# Interface variants of a minibinder against a bacteriocin immunity protein

The target is a bacteriocin immunity protein from Lactobacillus, or possibly one domain of it. The site is a mostly helical surface with an adjoining loop, and the binder is an 84-residue minibinder.

Target sequence: MKRCDVERDENRMVSSKEKLQQVLMDLQKECADDRDTTALIDNALDDLKHNVDLDKVIFRLNQNISNYSLAHNFKLSPALTKLQIMLRENPNKWTDAGLTGSI

Starting binder: SNKTITMTAELERRSKYRYRLVIISWKRDKEGVEETVLDDYIVKSRREAMRITMRHARRIRELAGVRPVSREVRGNTTIIIFEN

Modelled complex:
């Protein structure tokens, strides 16, 4: 009896917002030397902190990654490369509405 | 000019009132071709597709510091070349 209750509490699902927040915080550690990447990640973390809709945060992230590419001669930093891959792998994982047009 | 960027917008009809619009920018340099996908959208009409396409042309102008020097439409493909 008690074991099942404890296991159920421990299996509590982490929200998509919390997953994205953790990814951004981990990537934040990888970009200290790149002001533009840091600003991009910090802005997304600030959006999450202010409860901007997750689909809108993801849309802004994708747009800002492409803006970074255009401004940096079509190159992404290592952190932004990882972020772009993660956002593309499971578009429905983060939100259904915010990734209109994603493949 | 020492910087040339090409934007291509490809439109594919998926069904009535549903078109896939894929917009890619790319450049060629001595190392090869570099690409970035600007958008991959579902739109309802050719008019909406063109509006979005021209919005991205403006993004390229502003972010890469280039100006459009040619525009060509070939059926469902729009090609815009930019130079500084």
């Amino acid at each position: 009896m008690k074991r099942c209750d404890v296991e159920r509490d421990e299996n509590r699902m982490v929200s998509s917002k919390e997953k994205l927040q953790q990814v951004l915080m981990d990537l934040q550690k990888e970009c200290a030397d790149d002001r533009d990447t840091t600003a991009l990640i910090d802005n997304a973390l600030d959006d999450l902190k202010h409860n901007v809709d997750l689909d809108k945060v993801i849309f802004r992230l994708n747009q800002n990654i492409s803006n970074y590419s255009l401004a940096h001669n079509f190159k992404l930093s290592p952190a932004l490369t990882k972020l772009q891959i993660m956002l593309r792998e499971n578009p429905n994982k983060w939100t259904d509405a915010g990734l209109t047009g994603s493949i | 000019s020492n910087k040339t960027i090409t934007m291509t917008a490809e439109l594919e009809r998926r069904s009535k009132y549903r078109y896939r619009l894929v917009i890619i920018s790319w450049k060629r340099d001595k190392e090869g071709v570099e690409e970035t996908v600007l958008d991959d959208y579902i739109v309802k009409s050719r008019r909406e597709a063109m509006r979005i396409t021209m919005r991205h042309a403006r993004r390229i102008r502003e972010l890469a510091g280039v100006r459009p020097v040619s525009r060509e439409v070939r059926g469902n493909t729009t090609i815009i070349i930019f130079e500084n």

At the start, binder Ile5, Ser25, Lys27, Glu34 and Thr36 surround the target's loop residue Phe74. Binder Leu38, Ile60 and Leu63 meet Leu70 on the target helix, while binder Arg59 hydrogen-bonds to target Ser66, Asn67 and the Gln63 backbone. All structures and rankings here are computed predictions of the interface, untested by experiment.

## E35Y and L63I

The E35Y, L63I mutant ranks level with the start and is not kept. On strand 3, residue 35 only grazes target Phe74 in either form. On helix 1, isoleucine preserves leucine's packing against target Asn67 and Leu70 and adds Ala71, consistent with a conservative hydrophobic exchange.

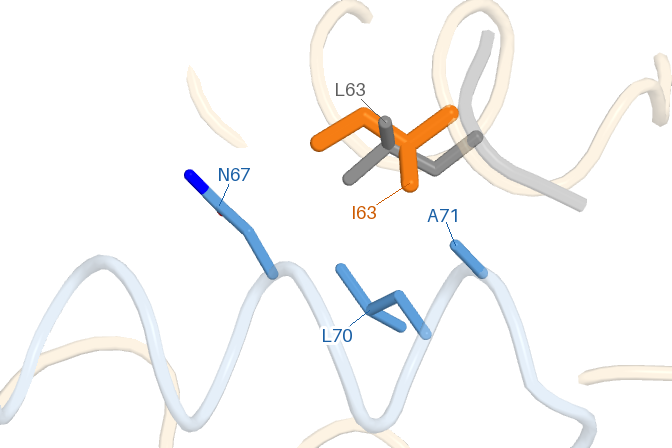
L63I beside target Asn67, Leu70 and Ala71, with the old side chain gray, the new one orange and target residues blue. The close-ups each come from a single predicted structure, whose polar contacts are dashed; the description keeps to bonds found in a majority of the models.

## I5F

I5F scores far below the start. Ile5, on binder strand 1, rests against target Phe74, whereas the mutant has no reliably predicted pose. The larger ring may crowd the space around Phe74.

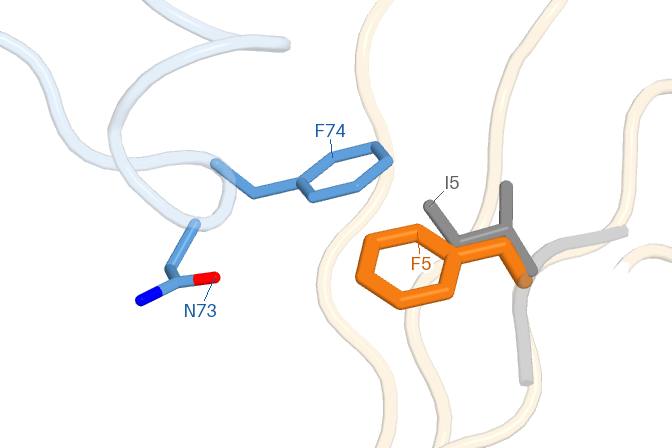
I5F overlaid on the earlier pose, near target Asn73 and Phe74.

## L63Q

Predicted affinity is far lower with L63Q than at the start. Leucine covers target Asn67 and Leu70, and with glutamine the binder cannot be placed confidently. A polar amide is probably a poor partner for Leu70.

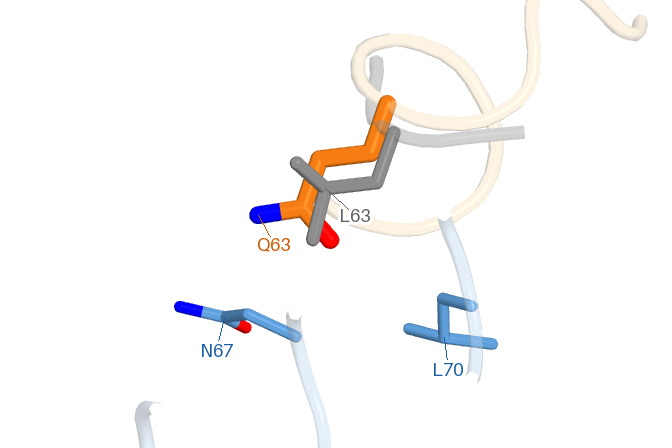
L63Q overlaid on the earlier pose, near target Asn67 and Leu70.

## L63G

L63G ranks far lower than the start. Glycine removes the side chain that meets target Asn67 and Leu70, and the pose becomes uncertain. Lost packing and a less stable helix could both contribute.

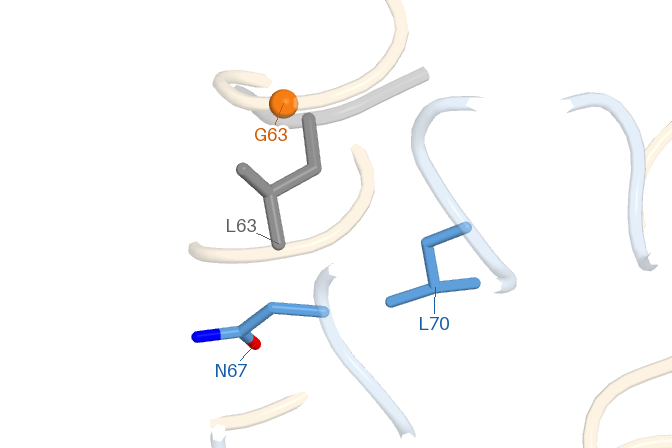
L63G overlaid on the earlier pose, near target Asn67 and Leu70.

## E34W

E34W is predicted to be harmless, and the start remains the best design so far. This strand 3 position trades target Phe74 for Lys75 as the pose shifts. Gains, including a salt bridge from binder Asp29 to target Lys75, may offset losses such as binder Leu38's contact with target Leu70.

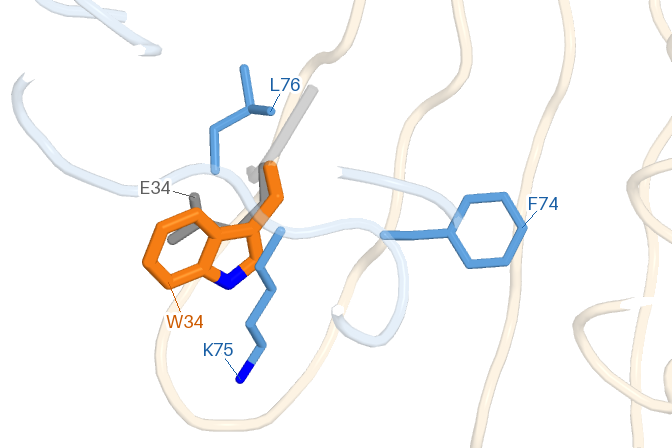
E34W with the old binder overlaid on the new pose, near target Phe74, Lys75 and Leu76.

## T36Q

T36Q scores above the start and becomes the best design so far. On strand 3, threonine contacts target Ser69 and Phe74, while glutamine only brushes Phe74. The benefit may come from the shifted pose: binder Lys27 hydrogen-bonds to the target Asn73 backbone, binder Glu35 forms a salt bridge with target Lys75, and binder Val37 meets target Ser66, although other contacts disappear.

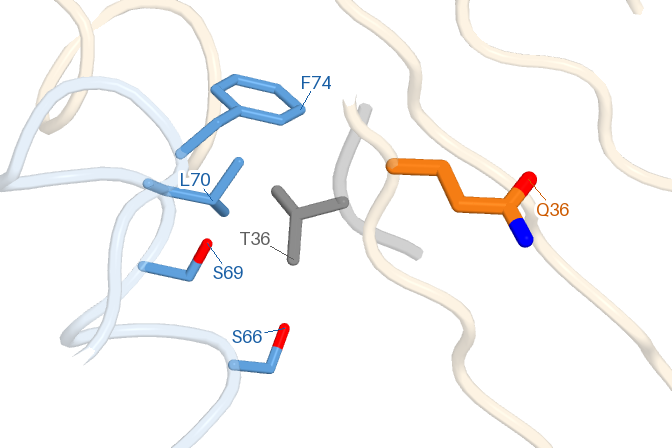
T36Q beside target Ser66, Ser69, Leu70 and Phe74.

## K44R and R59Y

Together, K44R and R59Y rank lower than the T36Q design. Binder loop residue 44 makes no lasting target contact either way. At helix position 59, arginine skims target Gln63, Asn67 and Leu70, and tyrosine only the latter two. Binder Lys27 loses its hydrogen bond to the target Asn73 backbone, but neither replacement can be singled out.

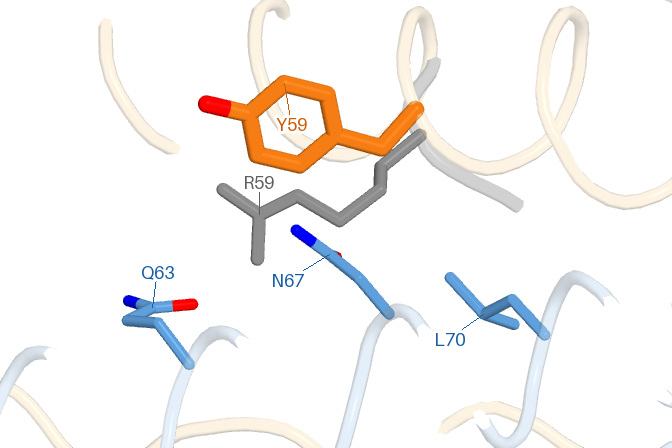
R59Y beside target Gln63, Asn67 and Leu70.

## Y41E

Y41E is predicted to be harmful to the T36Q design. The strand 3 tyrosine lies against target Phe59 and Leu99 and hydrogen-bonds to Gln63, while glutamate retains only Phe59. The pose also shifts, breaking the salt bridge from binder Glu35 to target Lys75. These losses apparently outweigh new contacts elsewhere.

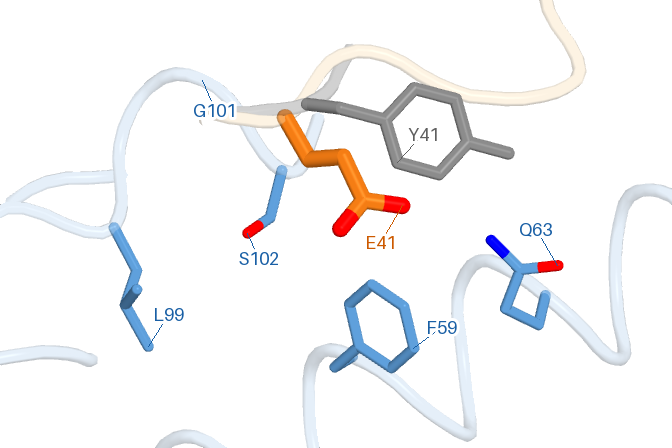
Y41E beside target Phe59, Gln63, Leu99, Gly101 and Ser102.

## E35R and L63K

With E35R and L63K, the mutant scores far below the T36Q design, and its pose is unreliable. Arginine reverses the charge that pairs with target Lys75, and lysine puts a charge where leucine meets target Asn67, Leu70 and Ala71. Either could be responsible.

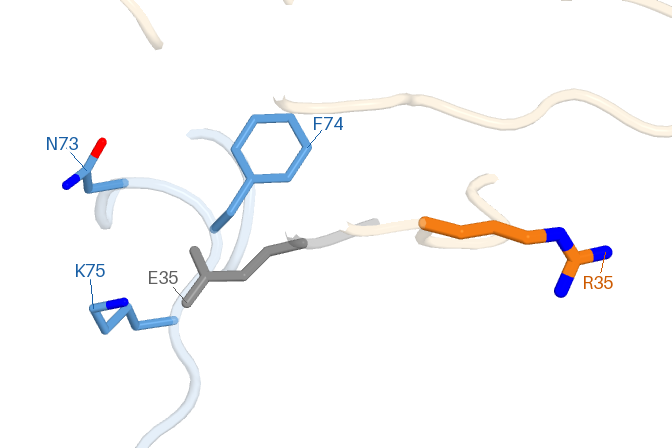
E35R overlaid on the earlier pose, near target Asn73, Phe74 and Lys75.

## I5M

I5M lowers predicted affinity relative to the T36Q design. Methionine contacts target Phe74 as isoleucine does, but binder Lys27 loses its hydrogen bond to the target Asn73 backbone. A flexible, unbranched chain may support this loop less well.

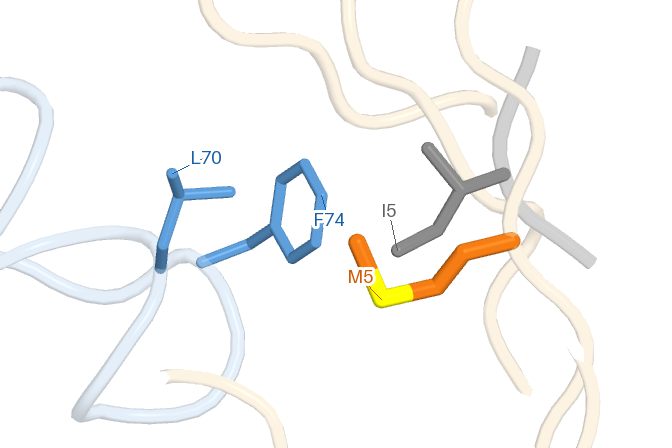
I5M beside target Leu70 and Phe74.

## I5Q and L38H

The I5Q, L38H mutant ranks far lower than the T36Q design, with no dependable pose. Beforehand, binder Ile5 sits against target Phe74, and Leu38 on binder strand 3 just reaches target Arg88. The earlier replacements at position 5 make glutamine a suspect, but its effect is not isolated.

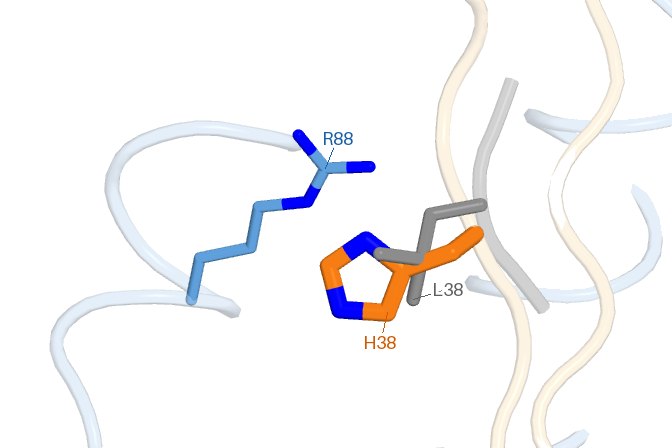
L38H overlaid on the earlier pose, near target Arg88.

## I60E

I60E is predicted to be very harmful to the T36Q design. The helix 1 isoleucine packs against target Leu70, and the glutamate mutant cannot be placed with confidence. Burying a carboxylate against leucine is probably costly.

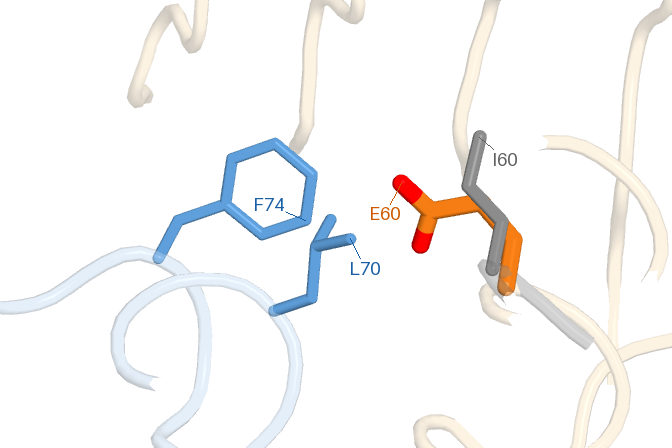
I60E overlaid on the earlier pose, near target Leu70 and Phe74.

## R14L and E35W

Combining R14L and E35W gives far lower predicted affinity than the T36Q design. Residue 14, on binder strand 1, has no persistent target contact in either form. Tryptophan gives up the salt bridge to target Lys75 and only grazes Phe74. In the shifted pose, binder Lys27 also loses its hydrogen bonds to target Asn73. These losses may explain the drop, though R14L could contribute.

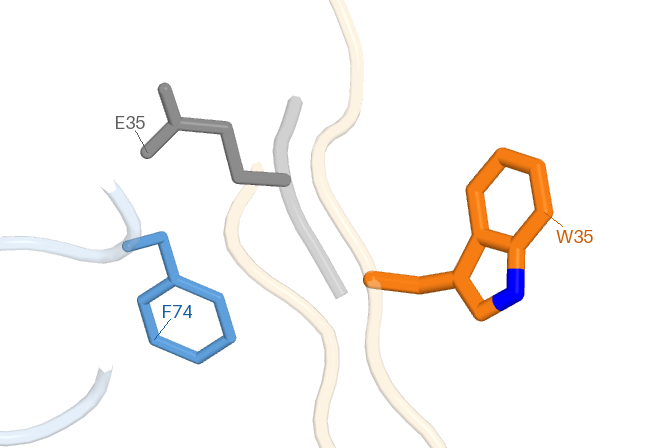
E35W with the old binder overlaid on the new pose, near target Phe74.

## L63Q on the T36Q design

L63Q scores far below the best design so far. Leucine here contacts target Asn67, Leu70 and Ala71, and glutamine again leaves the pose uncertain. The preference for a hydrophobic side chain seems to hold in both backgrounds.

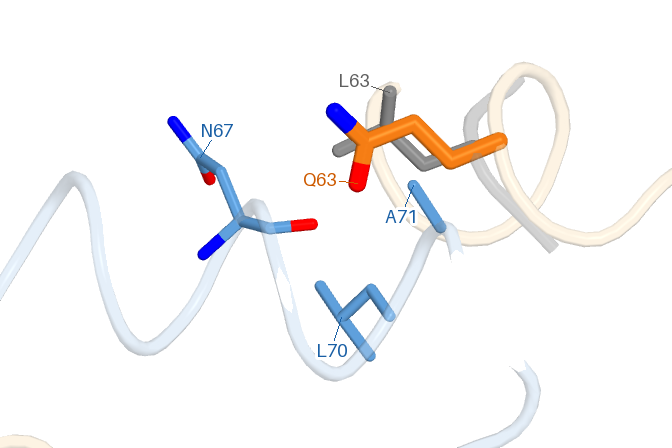
L63Q overlaid on the earlier pose, near target Asn67, Leu70 and Ala71.

## S25A and R59K

The S25A, R59K mutant ranks higher than the T36Q design, and both replacements are carried forward. On strand 2, alanine keeps serine's contact with target Phe74 while shedding a polar hydroxyl. Lysine hydrogen-bonds to target Gln63 and packs against Asn67, which arginine only skims. As the pose shifts, binder Glu34 takes over the salt bridge to target Lys75 from Glu35, and binder Gln36 hydrogen-bonds to target Ser69. The two replacements' contributions cannot be separated.

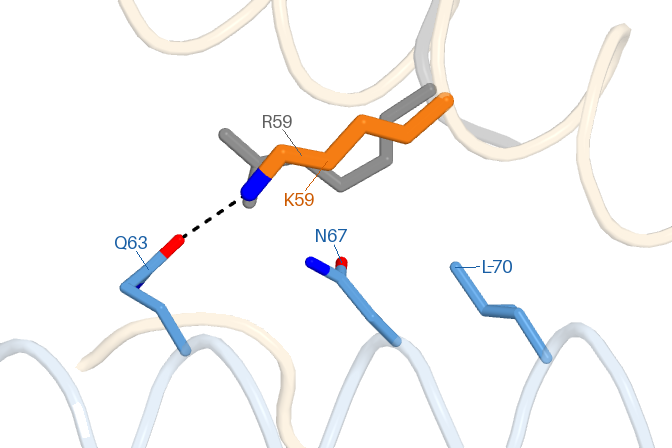
R59K beside target Gln63, Asn67 and Leu70.

## E35K

E35K ranks about level with the best design so far and is not kept. Both side chains merely brush target Phe74. Charge reversal is probably tolerated because binder Glu34 now pairs with target Lys75.

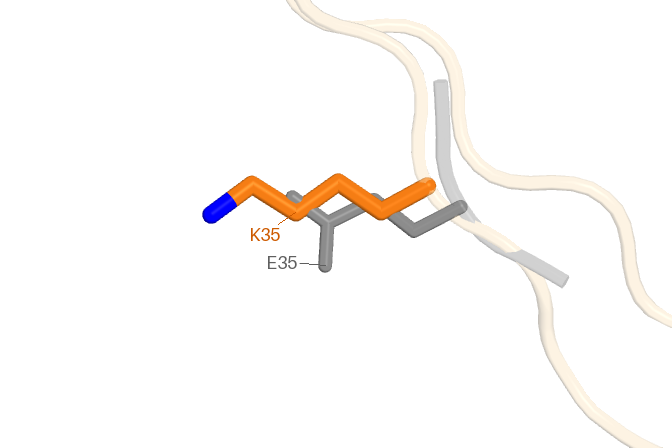
E35K, with no target residue close enough to draw.

## K27R

K27R scores below the best design so far. On strand 2, arginine keeps lysine's packing against target Asn73 and Phe74 and its hydrogen bond to the Asn73 backbone, but loses the bond to that side chain. It also brings positive charge near target Lys75, which may add repulsion.

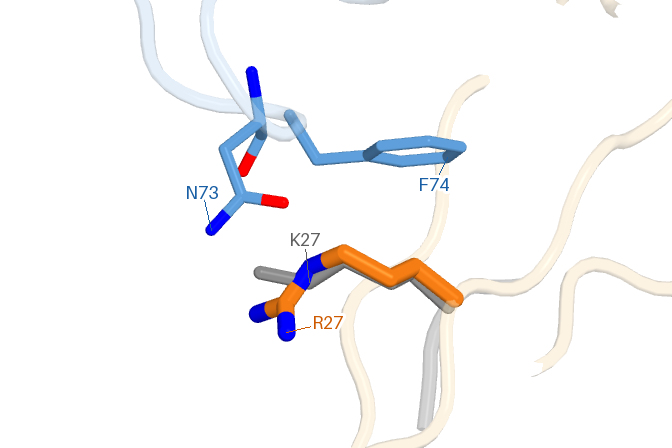
K27R beside target Asn73 and Phe74.

## Y41E on the S25A, T36Q, R59K design

Y41E is predicted to be helpful here and joins the best design so far. Both side chains contact target Phe59. Tyrosine now has no contact with target Leu99 or Gln63 to lose, which may be why the earlier penalty disappears. The contacts do not explain the gain itself, since binder Val37 and Asp39 lose hydrogen bonds to target Ser66 and Gln63, respectively.

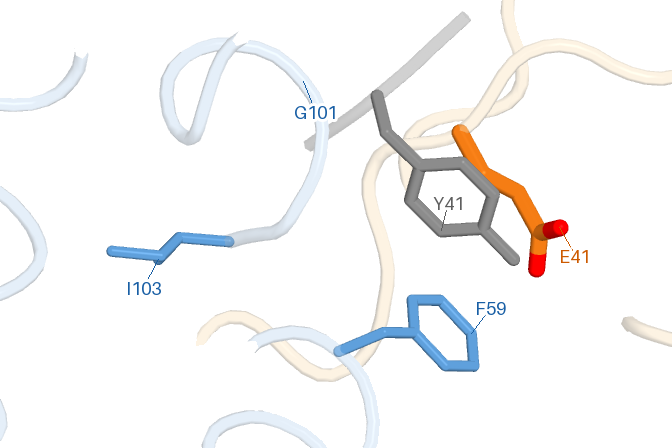
Y41E beside target Phe59, Gly101 and Ile103.

## K27Y

K27Y ranks far lower than the best design so far. Tyrosine still contacts target Asn73 and Phe74 and hydrogen-bonds to the Asn73 side chain, but no longer to its backbone. Binder Glu34 also loses its salt bridge to target Lys75, suggesting that the ring disturbs neighboring contacts.

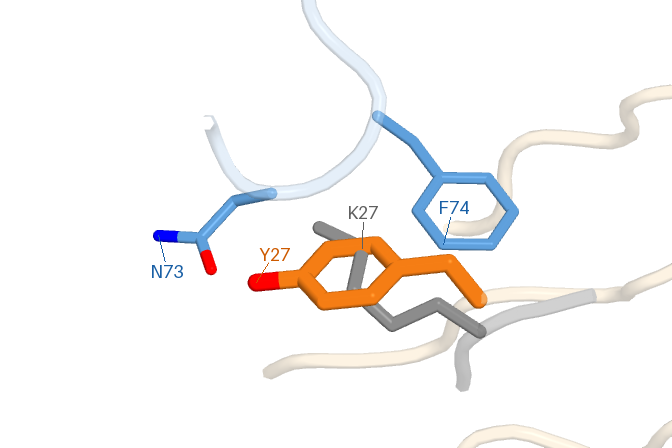
K27Y beside target Asn73 and Phe74.

## The final design and the target's preferences

The best design overall carries S25A, T36Q, Y41E and R59K. It ranks far higher than the start, and its interface is confidently predicted.

Final binder: SNKTITMTAELERRSKYRYRLVIIAWKRDKEGVEEQVLDDEIVKSRREAMRITMRHARKIRELAGVRPVSREVRGNTTIIIFEN

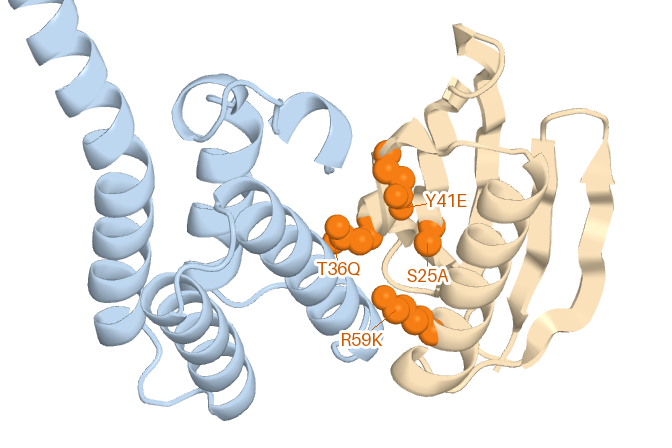
The final complex, with the target pale blue, the binder pale orange and side chains that differ from the start as orange spheres.

The predictions favor aliphatic packing around target Phe74 and Leu70. Binder Ile5 and Ala25 meet Phe74, and isoleucine ranks above both phenylalanine and methionine at position 5. Binder Leu38, Ile60 and Leu63 cover Leu70. Isoleucine appears acceptable at 63, but glutamine or glycine there, or glutamate at 60, is strongly disfavored.

Around this core, the predictions favor polar partners: binder Lys27 for target Asn73, an acidic side chain for target Lys75, and binder Gln36 for target Ser69. Binder Lys59 reaches target Gln63, though it is assessed only together with Ala25. Arginine and tyrosine are best avoided at binder position 27. Binder positions 35 and 41 seem to depend on the pose: Glu35 is replaceable when Glu34 supplies the salt bridge, and Glu41 is favored only in the background where tyrosine contacts target Phe59 alone.